The target is Cmr5, a bacterial CRISPR type III-B/RAMP module-associated protein.

Target sequence: MANKTLEQEIAKFAYEKVKNSSENDKRNFKKLPALIITNGLIPTLAYYKEERNIYEAISDWLKNKKLIEGDALNYLLNSHSETLRRATLEVLKLSEYLKRFSEIEGE

Starting nanobody, numbered sequentially along the chain: QVQLQESGGGLVQAGGSLRLSCAASGHTFEDYIMGWFRQAPGKEREFVGAIVSALGPTSYADSVKDRFTISRDNAKNTVYLEMNNLKPEDTAVYYCAATDIANIRFSNPGAIEYWGQGTQVTVSS

All structures and binding changes described here come from computational prediction, and none has been measured.

## Step 1: D100Y, I104L, S107W

Substituting D100Y, I104L and S107W in the nanobody's CDR3 gives a large predicted loss. In the starting design, which serves as the template, D100 forms a salt bridge with target R85, I104 rests against target I37, and S107 hydrogen-bonds to target T38 and N39. The variant cannot be placed reliably, and the cost of removing the charge cannot be separated from that of the other changes.

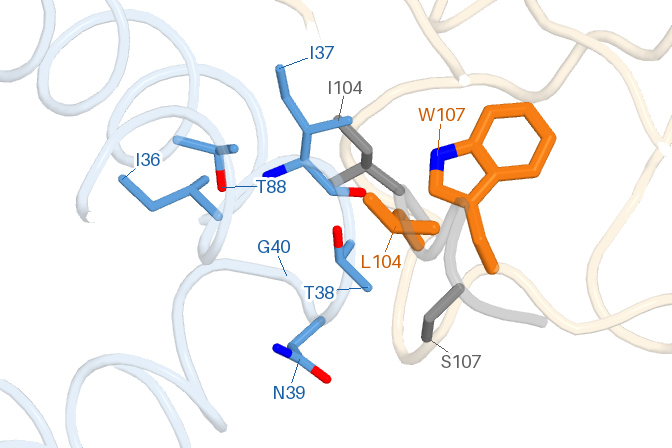
I104L and S107W near target I37, T38 and N39, with old side chains gray, new ones orange and target residues blue. The close-ups each come from a single predicted structure, whose polar contacts are dashed; the text follows the consensus of the predictions, so the two can differ.

## Step 2: A50M, F106E

The pair A50M, in CDR2, and F106E, in CDR3, is strongly disfavored by the calculation. A50 only grazes target I37, while F106 lies against it and makes backbone hydrogen bonds to target I37 and T38. No dependable complex emerges. Glutamate may suit this nonpolar spot poorly, though the longer methionine could also contribute.

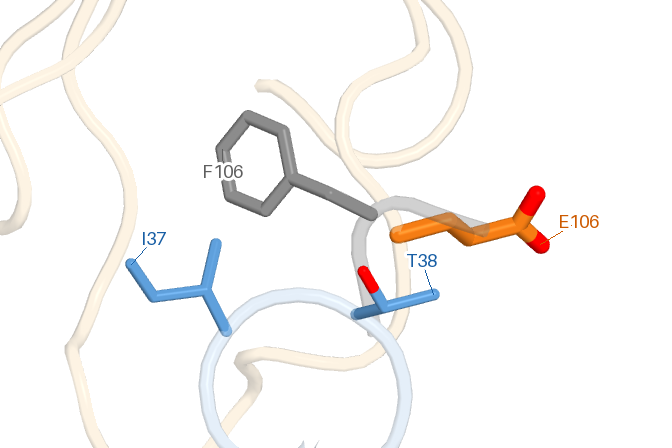
F106E beside target I37 and T38.

## Step 3: S107Y

On its own, S107Y is expected to reduce affinity sharply. The serine sits close against target T38, hydrogen-bonding to its backbone and to target N39. With tyrosine the binding mode becomes uncertain, which suggests there is too little room for an aromatic ring.

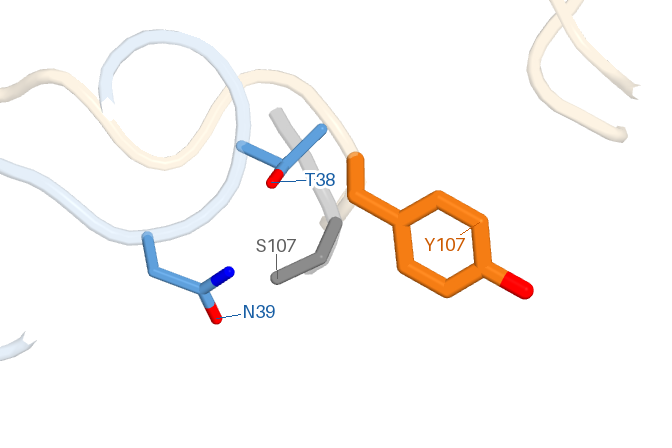
S107Y with target T38 and N39.

## Step 4: T58P

T58P, in CDR2, is computed to be highly unfavorable. The threonine has only a marginal contact with target I37, which hardly explains why the variant finds no clear position. Proline removes a backbone NH and restricts the chain, so it may distort the segment between the binder's contacting residues P57 and S59.

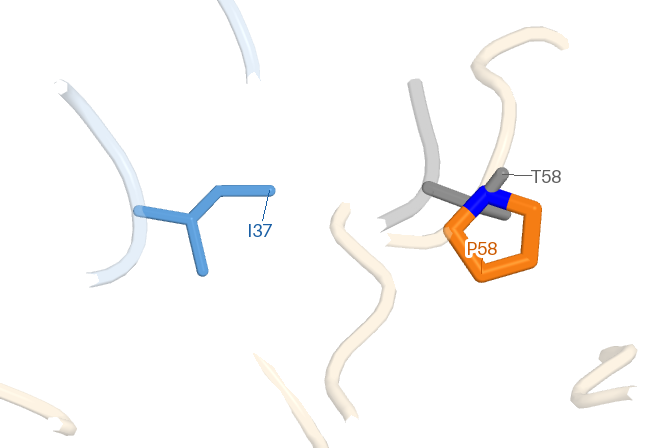
T58P near target I37.

## Step 5: S59N, F106S

Combining S59N in CDR2 with F106S brings a large predicted loss. S59 fits against target A34 and I37, and F106 also covers I37. The new interface is unresolved. Either crowding by asparagine or removal of the phenyl ring could disturb the fit around that isoleucine.

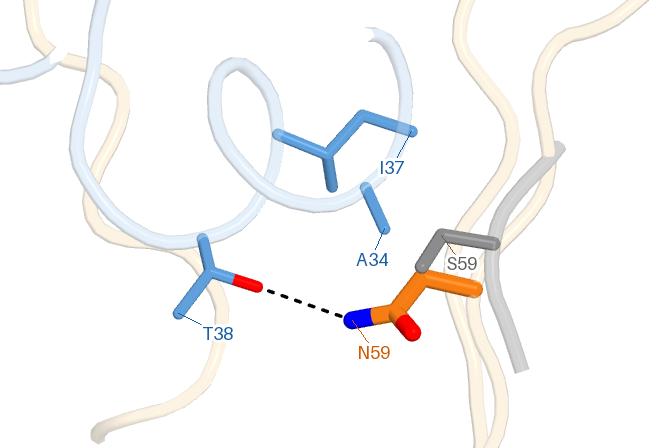
S59N alongside target A34, I37 and T38.

## Step 6: V52M, I101L, F106L

The calculation strongly disfavors V52M in CDR2 together with I101L and F106L in CDR3. In the template, V52 touches target I37 and L92, I101 meets target T88, and F106 meets target I37. All the replacements are hydrophobic, yet no convincing complex forms, so shape probably matters as well as nonpolar character.

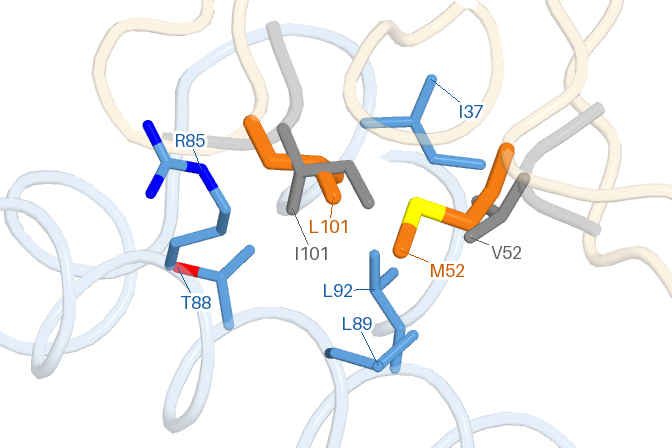
I101L and V52M among target I37, T88, L89 and L92.

## Step 7: A50I, I101Y, F106H

Together, A50I, I101Y and F106H are expected to reduce affinity greatly. They add bulk at the edge of target I37, put a phenol where isoleucine met target T88, and make the ring against I37 more polar. The variant's placement is too uncertain to show which change matters.

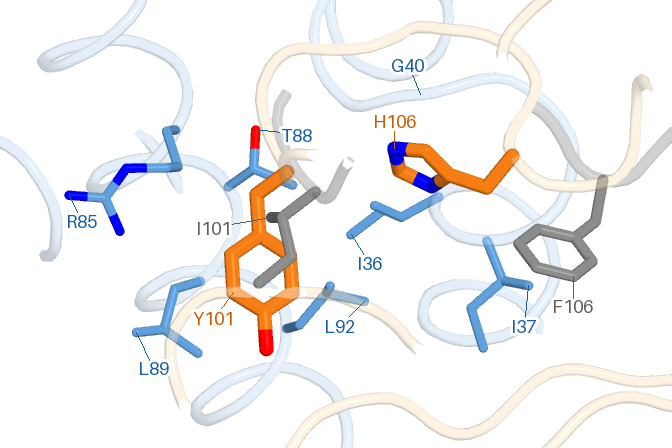
I101Y and F106H with target I37, T88, L89 and L92.

## Step 8: I101F

I101F alone yields a predicted gain. Where isoleucine reached only target T88, phenylalanine extends to L89 and L92 on the same helix, and covering more of this nonpolar surface is the likely benefit. Elsewhere, binder I33 gains contact with target I37 and binder I104 with target G40, while binder R105 leaves target N39. This variant becomes the template.

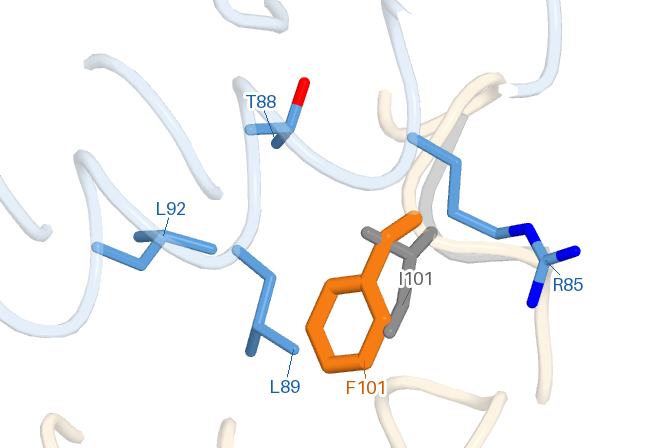
I101F against target R85, T88, L89 and L92.

## Step 9: V52I, P57R, A102M

V52I and P57R in CDR2, with A102M in CDR3, are computed to be very unfavorable. V52 lies against target I37 and L92, P57 against target P33 and E96, and A102 against target R85. Arginine could in principle pair with E96, but the model offers no reliable arrangement. Every replacement is larger, so crowding is plausible.

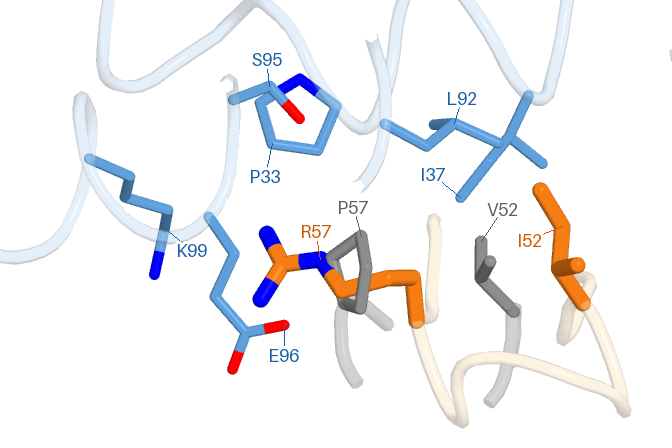
P57R and V52I near target P33, I37, L92 and E96.

## Step 10: I104P, S107A

A large predicted loss follows from I104P with S107A. Proline keeps the contact with target G40, adds a backbone hydrogen bond to it and reaches target T88, but gives up target I37. Alanine retains the backbone bond to target T38 and loses the serine's other hydrogen bonds to T38 and N39. Binder F47 gains contact with T38, while binder I33 leaves I37. Reduced coverage of I37 may be part of the cost.

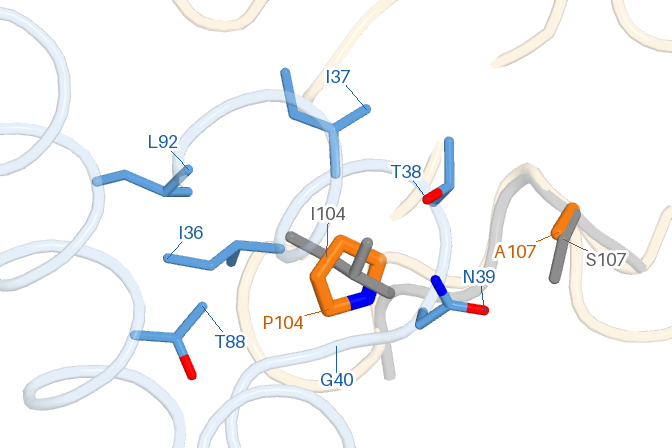
I104P and S107A with target I37, T38, N39, G40 and T88.

## Step 11: I104P

Taken alone, I104P is also strongly disfavored by the calculation. The isoleucine contacts target I37 and G40, whereas the proline variant has no well-defined docking. In this template, the loop apparently cannot accommodate the shorter, more rigid residue.

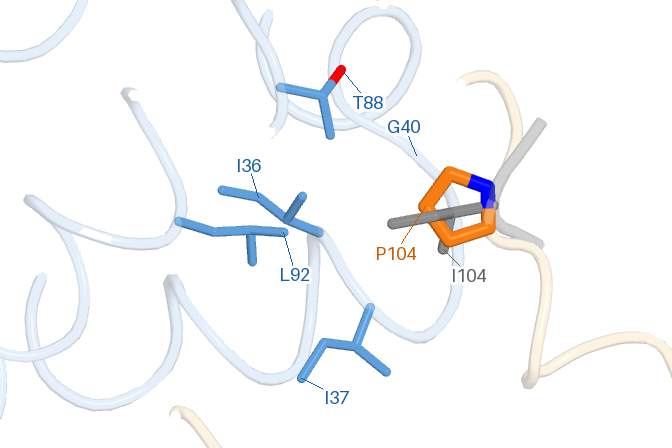
I104P near target I36, I37 and G40.

## Step 12: F101S, A102Y

F101S with A102Y is expected to reduce affinity substantially. Serine removes the ring that spans target T88, L89 and L92, and tyrosine replaces a small residue against target R85. The complex is no longer modelled with confidence. Losing the ring is a plausible cause given step 8, although tyrosine may add to the damage.

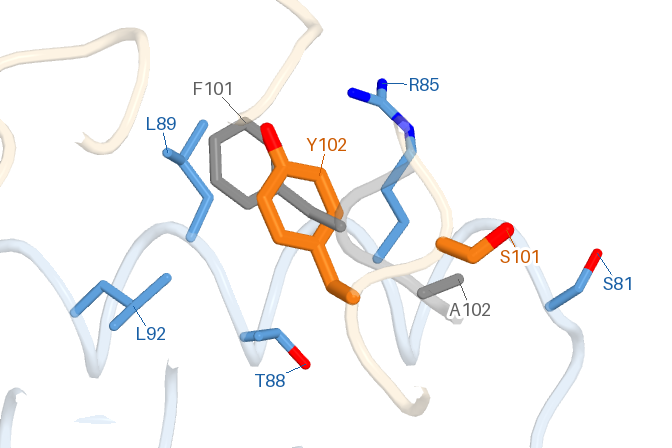
A102Y and F101S beside target R85, T88, L89 and L92.

## Step 13: P57I, N103F, I104P

The combination of P57I, N103F and I104P produces a large predicted gain. I57 keeps target E96 and trades target P33 for L92. F103 reaches target L84, where asparagine had no lasting contact, and P104 now nestles along target I37, T38, N39 and G40. Binder L55 also settles against target L89, L92 and K93, while binder F101 releases L92 and binder F106 loses its contact and backbone bond with I37.

Broader nonpolar coverage probably helps, but no single substitution can take the credit. Since I104P alone was unfavorable, its effect appears to depend on its partners. All three enter the template.

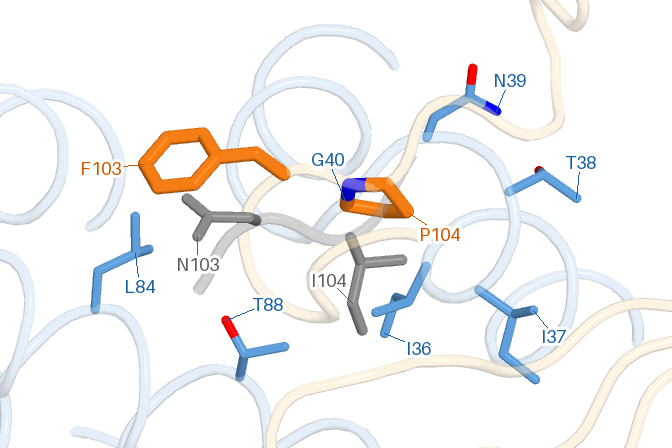
I104P and N103F with target I37, T38, N39, G40 and L84.

## Step 14: F103N, P104L

Restoring asparagine with F103N, along with P104L, is computed to be highly unfavorable. The contact with target L84 disappears. Leucine touches target I36, I37 and G40 and bonds to the G40 backbone, but misses T38 and N39. Binder S107 draws closer to T38, and binder F101 loses target T88. I57 remains, so it is evidently not enough in this setting.

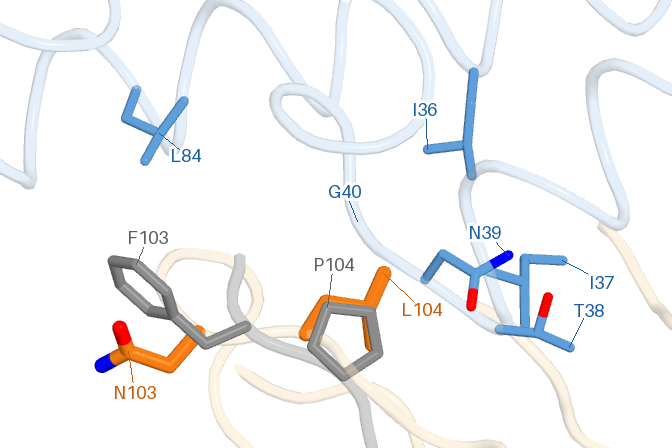
P104L and F103N near target I36, I37, G40 and L84.

## Step 15: P104T, S107Y

The calculation heavily disfavors P104T with S107Y. Threonine replaces the proline fitted along target I37 to G40, and tyrosine replaces the serine bonded to target T38 and N39. No trustworthy structure results. Tyrosine was already costly in step 3, so this says little about threonine.

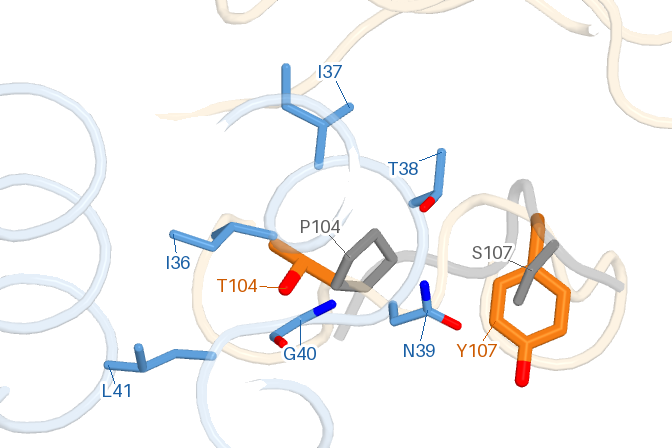
P104T and S107Y along target I37, T38, N39 and G40.

## Step 16: I57K

I57K causes a large predicted loss. The isoleucine lies against target L92 and E96, and with lysine the nanobody's position becomes ambiguous. Despite the nearby glutamate, this site seems to prefer compact nonpolar contact to a long, positively charged side chain.

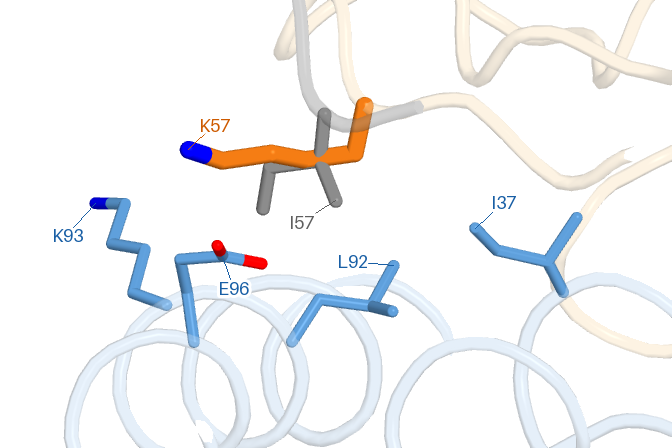
I57K among target L92, K93 and E96.

## Step 17: D31N, S107F

D31N in CDR1, paired with S107F, is expected to reduce affinity markedly. D31 forms a salt bridge with target R85 in the template, and the neutral asparagine merely touches it. Phenylalanine loses the hydrogen bonds to target T38 and N39 and only brushes I37 and T38. Either change could account for the result.

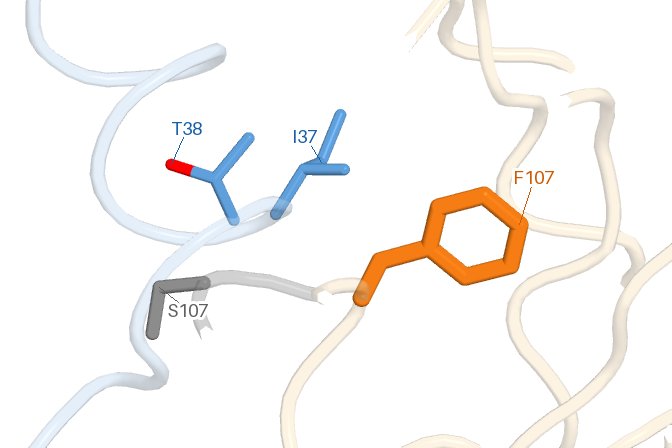
S107F near target I37 and T38, with the old binder laid onto the new pose.

## Step 18: D100E

The conservative substitution D100E is strongly disfavored by the calculation. Aspartate makes a salt bridge with target R85, whereas glutamate holds no consistent target contact. The charge is unchanged, so the extra methylene probably puts the carboxylate out of position.

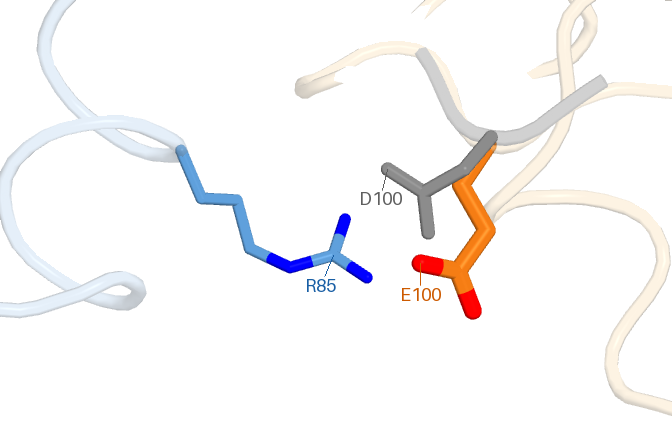
D100E beside target R85.

## Step 19: S53L, S107A

S53L in CDR2 together with S107A is computed to be favorable. Neither serine nor leucine at 53 has a stable target contact. Alanine at 107 keeps the backbone hydrogen bond to target T38 but gives up the bond to N39. These contacts do not explain the gain, though they suggest that the serine hydroxyl is dispensable in this template. Both substitutions are kept.

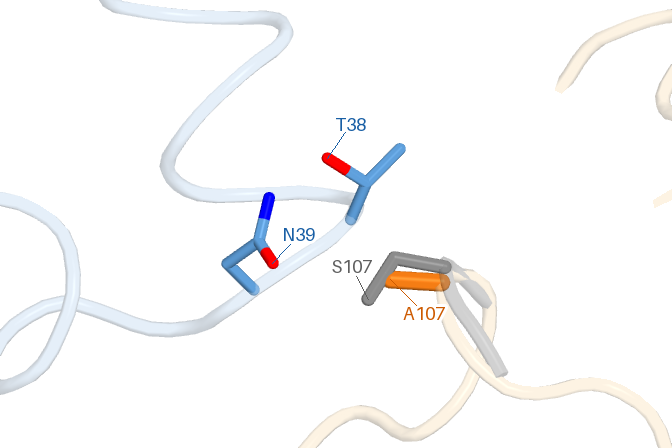
S107A with target T38 and N39.

## What the predictions favor

The best design carries S53L, P57I, I101F, N103F, I104P and S107A. It has a confidently modelled interface and a large predicted gain over the starting nanobody.

Final sequence: QVQLQESGGGLVQAGGSLRLSCAASGHTFEDYIMGWFRQAPGKEREFVGAIVLALGITSYADSVKDRFTISRDNAKNTVYLEMNNLKPEDTAVYYCAATDFAFPRFANPGAIEYWGQGTQVTVSS

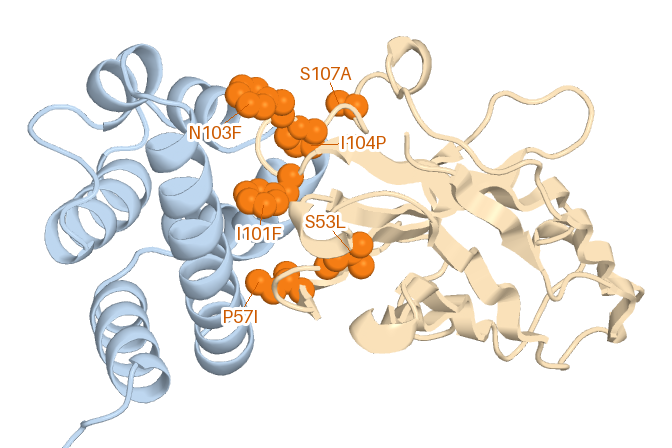
The final complex, with the target pale blue, the binder pale orange and side chains that differ from the start as orange spheres.

The predictions favor nonpolar coverage of the target helix from L84 to E96. Binder F101 lies over R85, T88 and L89, F103 reaches L84, and the aliphatic V52, L55 and I57 gather around L92. Phenylalanine at 101 is the only gain traced to a single substitution. Target R85 pairs with binder D31 and D100, and position 100 favors the shorter aspartate over glutamate.

The target segment from I37 to G40 appears to need a close fit. Binder I33, V52 and S59 surround I37, P104 follows the segment, F106 meets T38, and a small residue at 107 preserves the backbone bond to T38. Proline at 104 is favored only in the company of I57 and F103.

The calculations argue against aromatic residues at 107, lysine at 57 and proline at 58. Replacing F106 also fares poorly in every case, although it is never tested alone.